# Side-chain replacements in a minibinder for a baseplate wedge subunit

The binder covers a mostly helical surface of a baseplate wedge subunit, where hydrophobic side chains mix with polar ones and both ends of the target chain contribute loops.

Target sequence: MIFSIFEKTDYQGVETADIFKNLNYYHKQIIPSFTTIQYKIRGDYRPEQIAYELYGDTSLYWLILLLNQRVDPFYDWVQPNESVAENAIYRYQYIDGNEQVHHHVDEQGRWWFDMIEDPENPRNWYNKFDWENNVPEEGQEDFRELLYHGVMIPVSVDEFEFNKNETNRVINILSRDDISTYISTFMKLAGV

Starting binder, with 64 residues and three helices: MLFEEFLKSLKRYLKEMREKGKKPDLSYVLGMLDHLFRYSIGEITWEEFEELSEELFEKFFNEN

The two are predicted to dock like this:
């Protein structure tokens, strides 16, 4: 049959190939010759919608993923704020905290996990597990280790996940005029 | 390997277009890359990939 591009001889033997890795091998050789442009995703647009808006062609979304090294367009892409909030509730449902704290940030911007402040001595920070489980008995010395002395600000799981999602909003793109040259260069390098 | 079969398929297309004196359509190349990429990330099955690839081939080999 002259209509078939591929032979249909092995129904159970179809192997999943890492097409992204193969395309990326050529992409890394091509892209230094081009100047990319920053683009800010509005709302919750998917890669296919961005490709259509920029190029009039949804089939160019794979190039957008390569330009930004985003292997999984489902997880490595900006999400609607409602979905981010819902996923945070589910992901962090096992954190036993009143405000669902993700981490604390010290005065130098360093991240601290699983911290608790001594309510009787403000600015004295301990590991939460150590603080709760190694309470000294009456008359005994307190051996719980002071890990940080100073001001720390809590970051909630909601705030953390929102900020993380916002970093995915800025992407690199190629101009529409560069697309044909990019593809031609790819074909030349691949021996096509 | 699927990627190598893609490259062979592309070479056949370009050779056939040259023999017919026709200019290759970049949209065919882009469409094939789109289908391959969707298959590789699990968005479509092998059967869906084959159907889409056959439809794409017929589209670019049919005359208007």

Every structure and outcome described here is computed, so statements about binding are predictions rather than measurements. Each trial makes one or more replacements in the reference, the best binder so far, which at first is the starting design.

## L7->A/F37->G

What happens when side chains shrink in both helix 1 and helix 2?

The predicted effect is negative. Neither this variant nor the start can be placed reliably on the target, so contacts offer no explanation. Glycine tends to destabilize helices, but either replacement could be responsible.

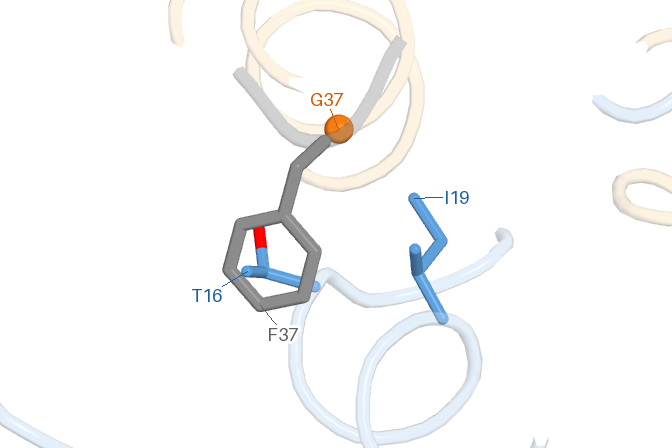
F37->G near target T16 and I19, with the old binder laid onto the new pose, the old side chain gray, the new one orange and target residues blue. Each close-up shows one of several predicted models, with close polar atoms joined by dashes; only those that persist from model to model count as bonds in the text.

## F37->R

How does a positive charge fare in place of this aromatic ring on helix 2?

It underperforms in silico. The binding geometry remains uncertain, so lost hydrophobic surface is only a possible cause.

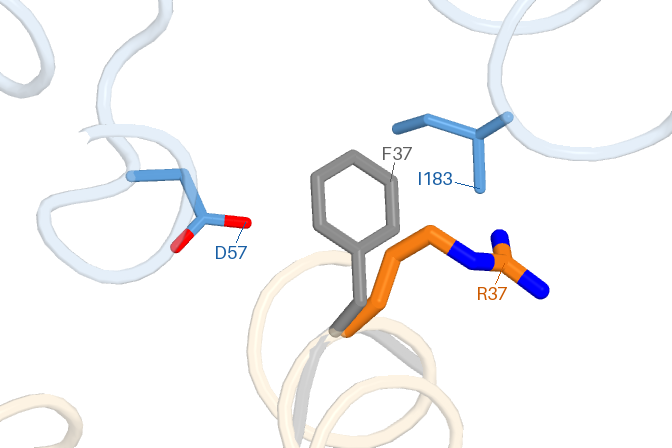
F37->R near target D57 and I183, with the old binder laid onto the new pose.

## S9->Y/M32->W

Does adding aromatic bulk to helices 1 and 2 help?

No, the pair underperforms in silico. With no dependable model of the complex, the result cannot be traced to either ring.

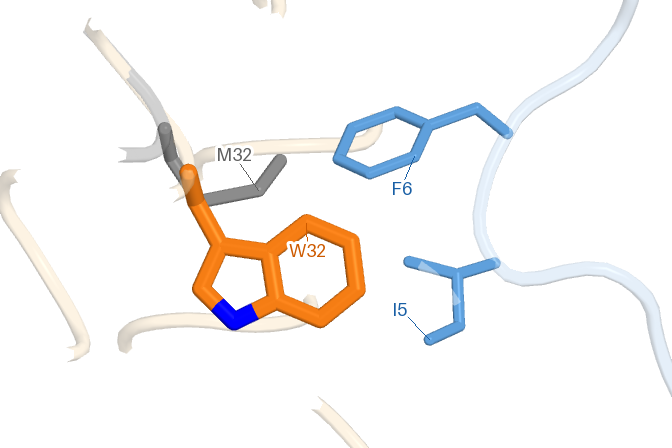
M32->W beside target I5 and F6.

## D34->N/F37->V

What if helix 2 loses a negative charge and trades a ring for valine?

The predicted effect is negative, and the binder's placement is again unresolved. Valine is smaller than phenylalanine and less suited to helices, but its effect cannot be separated from the asparagine's.

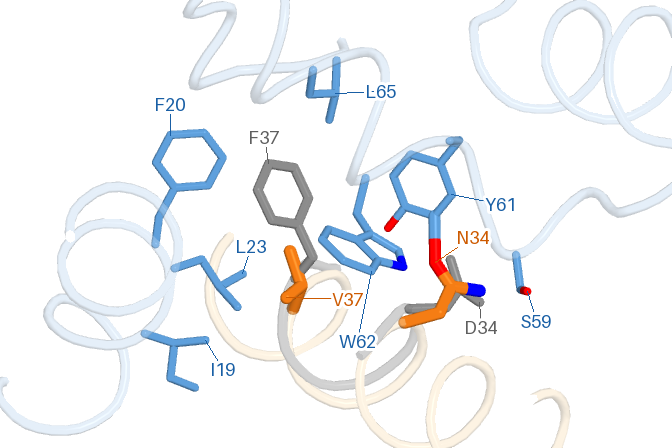
D34->N/F37->V with target F20, S59, Y61, W62 and their neighbours.

## F37->R/R38->K

How does arginine at position 37 perform with lysine next to it on helix 2?

This combination underperforms in silico, as F37->R does alone, and gives no trustworthy contacts to interpret. The start remains the reference.

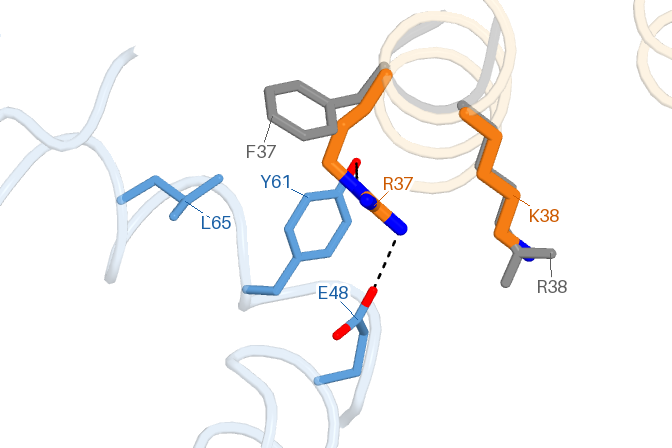
F37->R/R38->K near target E48, Y61 and L65, with the old binder laid onto the new pose.

## L30->I

What follows from exchanging a helix 2 leucine for its isomer?

The predicted effect is large and positive, and L30->I is carried forward. The binder now has a well-defined position, with its I30 against target S59, L60 and I183. Isoleucine branches closer to the backbone than leucine and may fit this partly hydrophobic spot better, although there are no reliable leucine contacts for comparison.

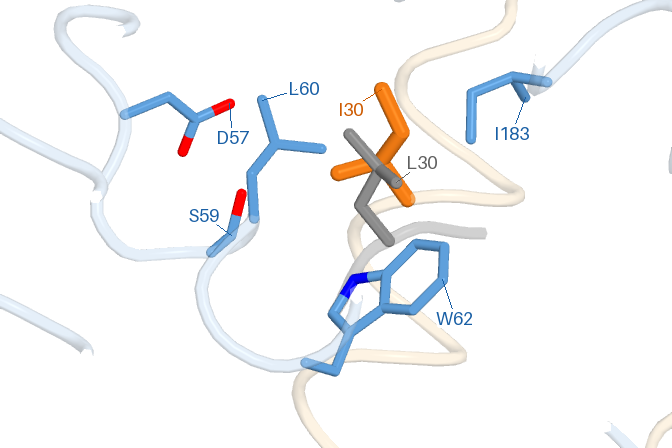
L30->I among target D57, S59, L60, W62 and I183.

## V29->I/Y39->L

Does helix 2 benefit from a larger side chain at 29 and an aliphatic one at 39?

No, the variant underperforms in silico. Binder V29 touches target I183, F186 and M187, whereas I29 keeps only M187, and L39 loses the tyrosine's contact with target Q12. Helix 1 gains some contacts, apparently too little compensation. Either replacement could account for the decline.

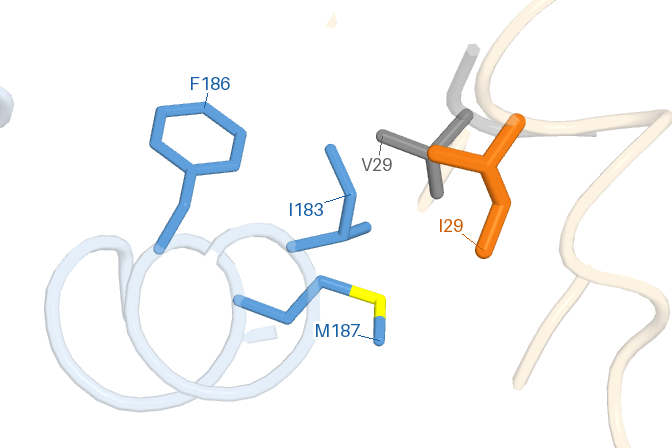
V29->I beside target I183, F186 and M187.

## K11->E

What does reversing this charge on helix 1 do?

Its predicted effect is negative. The lysine rests against target G191, while the glutamate only grazes target V192. Since V192 ends the modelled chain, repulsion from its terminal carboxylate is one possible explanation.

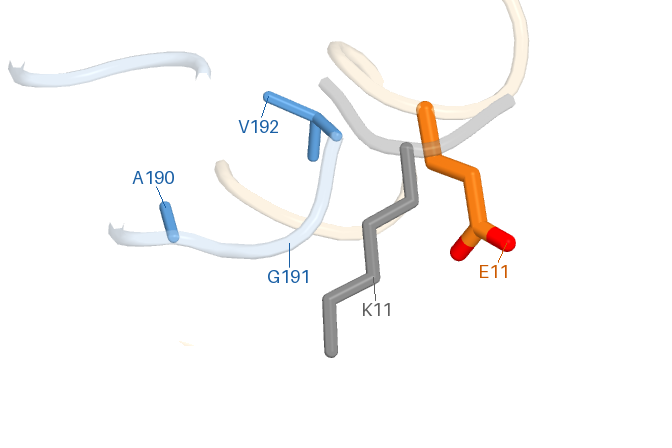
K11->E near target A190, G191 and V192.

## E54->V

How does a small hydrophobic residue compare with glutamate on helix 3?

The prediction is about the same, so the reference stands. Binder E54 lies against target I2 and F3, while valine makes no lasting contact. The glutamate's contacts may matter little, or shifts elsewhere may offset their loss.

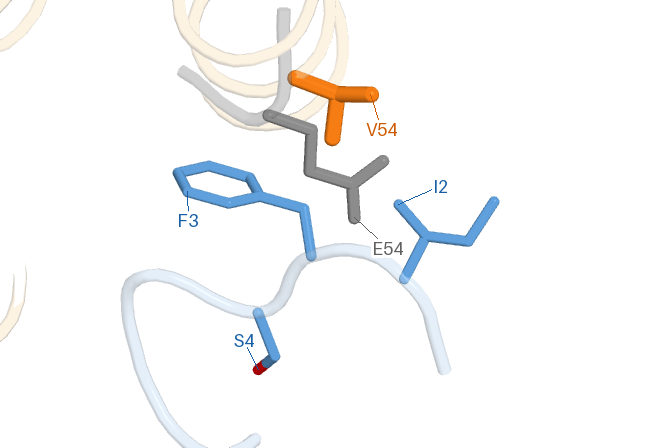
E54->V near target I2, F3 and S4.

## L33->I

What does leucine to isoleucine do one turn along helix 2 from binder I30?

The variant outperforms the reference in silico and takes its place. Both isomers contact target L23 and W62, so a change of partners does not explain the gain.

Elsewhere, binder F3, L7 and K11 gain contacts with target I19, A190 and V192, respectively. Binder F37 loses target I19 and L23, and binder R38 loses a backbone hydrogen bond to target Y61. The new shape may reseat the binder in a way that engages helix 1 better.

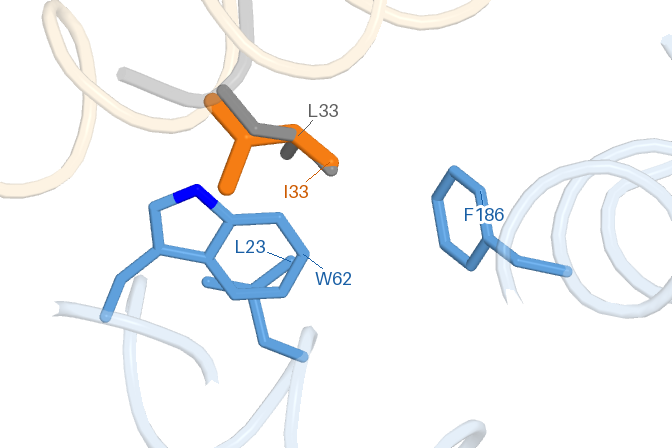
L33->I beside target L23, W62 and F186.

## L26->K

Can lysine stand in for this helix 2 leucine?

Yes, the predicted effect is neutral, and the reference is unchanged. Leucine contacts target S180, I183 and M187. Lysine keeps the first two and exchanges M187 for target S184, with which it forms a hydrogen bond. The polar gain may balance the hydrophobic loss.

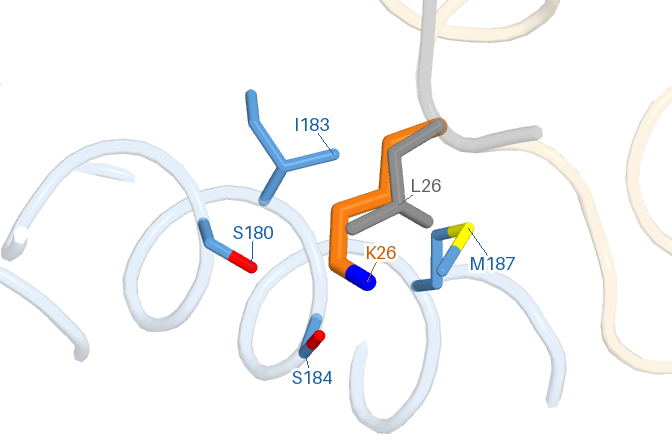
L26->K with target S180, I183, S184 and M187.

## M1->Y

What does an aromatic residue do in the loop that begins the binder?

It underperforms in silico. Binder M1 makes a backbone hydrogen bond to target Y11, whereas the new tyrosine merely brushes target E15. The bulky ring may move the backbone out of bonding position.

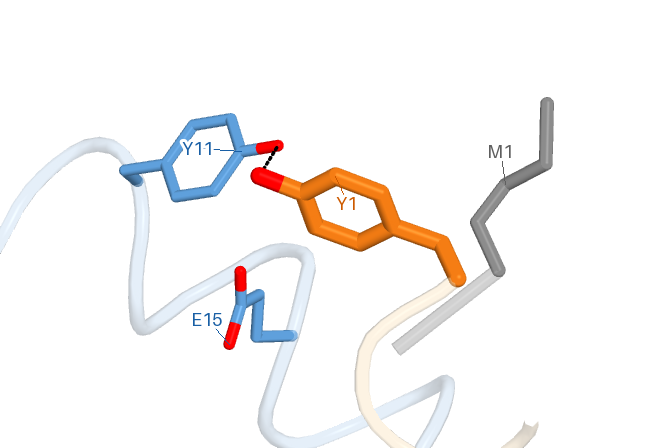
M1->Y near target Y11 and E15.

## L26->K/D34->S

How does lysine at 26 fare when a helix 2 aspartate also becomes serine?

The predicted effect is positive, and both replacements enter the reference. Binder K26 again exchanges target M187 for S184, this time hydrogen-bonding to target S180. Binder S34 keeps the aspartate's contact with target S59 and adds a backbone hydrogen bond to target Y61. Binder R38 regains its own bond to Y61, and binder R18 bonds to the backbone of target V192.

Because L26->K alone is neutral, D34->S appears to make the difference, at least alongside the lysine. A small, uncharged side chain may let the helix settle closer to the target.

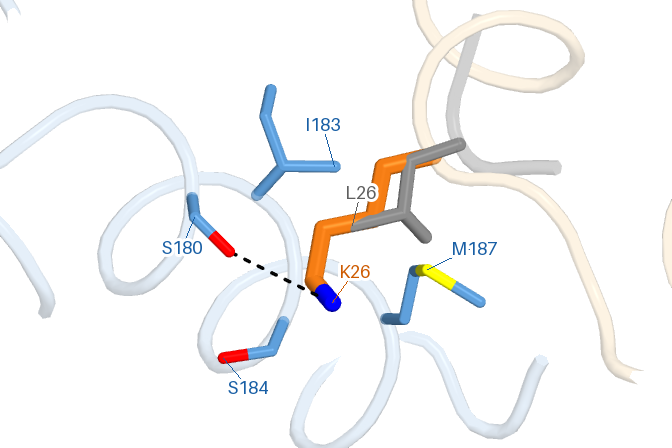
L26->K in the double variant, beside target S180, I183, S184 and M187.

## R38->L/Y39->I

What if two neighbours late in helix 2 both become aliphatic?

The variant underperforms in silico by a wide margin and can no longer be placed reliably. In the reference, binder R38 lies against target Y61 and bonds to it through the backbone, while binder Y39 meets target Q12 and T16. Shorter, purely hydrophobic side chains probably suit these partners' polar groups poorly, though neither replacement is tested alone.

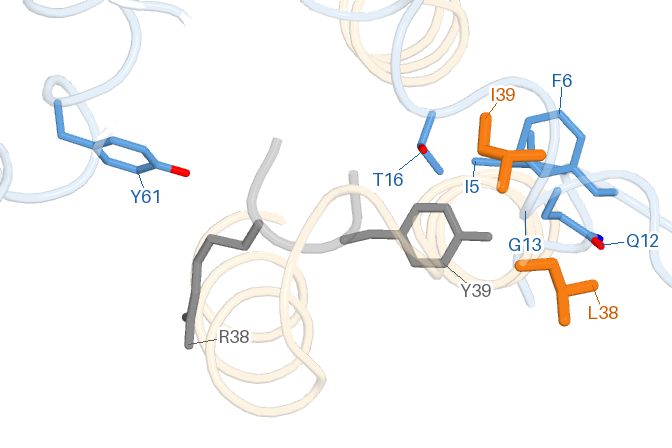
R38->L/Y39->I near target Q12, T16 and Y61, with the variant laid onto the earlier design's pose.

## E54->W

Does a large aromatic side chain on helix 3 change the outcome?

The variant is level with the reference in silico and is not kept. Tryptophan rests against target M1, I2 and F3, which the glutamate in this reference only skims. Together with the valine result, this suggests that contact with this target loop counts for little.

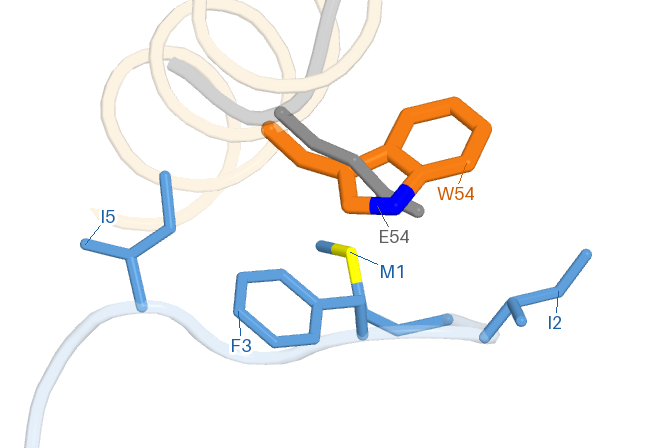
E54->W beside target M1, I2, F3 and I5.

## Y13->I

What happens when a helix 1 tyrosine gives way to isoleucine?

The predicted effect is neutral, and the tyrosine stays. Its faint contacts with target M1, I2, F3 and S4 vanish in the variant, as does the bond from binder R38 to target Y61. Neither loss appears decisive.

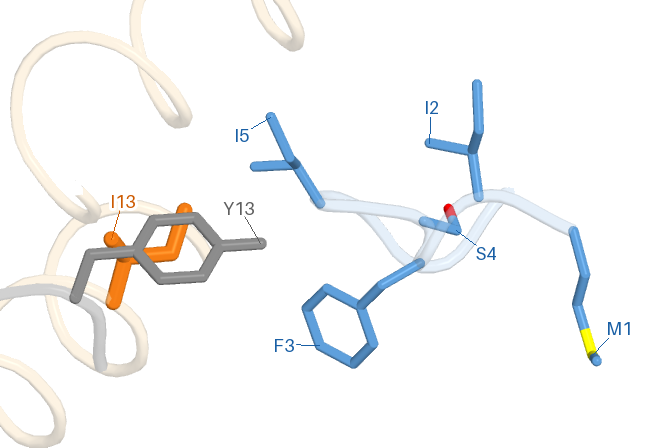
Y13->I near target M1 through I5.

## L26->K/L30->I/L33->I/D34->S

The best design overall carries these four replacements. It far outperforms the start in silico, and its interface is predicted with confidence.

Final sequence: MLFEEFLKSLKRYLKEMREKGKKPDKSYVIGMISHLFRYSIGEITWEEFEELSEELFEKFFNEN

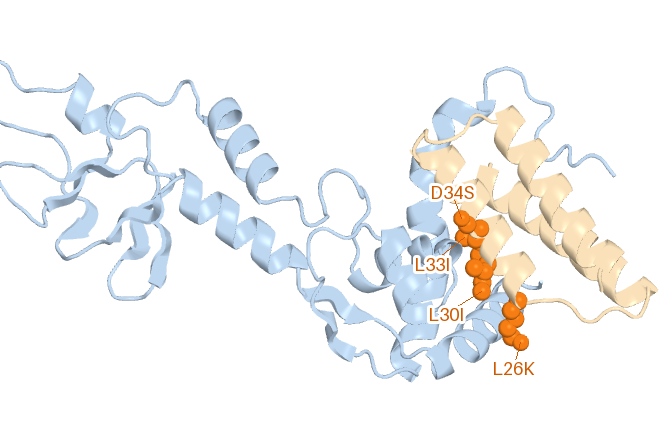
The final complex, with the target pale blue, the binder pale orange and side chains that differ from the start as orange spheres.

## What this target wants from a binder

The predictions favor a precisely shaped hydrophobic face on helix 2. Isoleucine is preferred over leucine at binder position 30, against target S59, L60 and I183, and at 33, against target L23, W62 and F186. Binder V29 meets target I183, F186 and M187, while binder F37 meets target F20, Y61, W62 and L65. Helix 1 extends this face through L2, F3, L7, L10 and L14.

Around that core, the predictions favor a small, neutral serine at 34, tested together with lysine at 26, whose tip reaches the target's serines. They also favor keeping binder R38 against target Y61 and binder Y39 against target Q12 and T16.

The models disfavor making 38 and 39 both aliphatic, placing glutamate at 11 or tyrosine at 1, and combining V29->I/Y39->L. Every variant lacking binder F37 also underperforms, though all are judged without a reliable binding geometry. Binder positions 13 and 54, which face the target's N-terminal loop, tolerate the replacements tried but offer no predicted gain.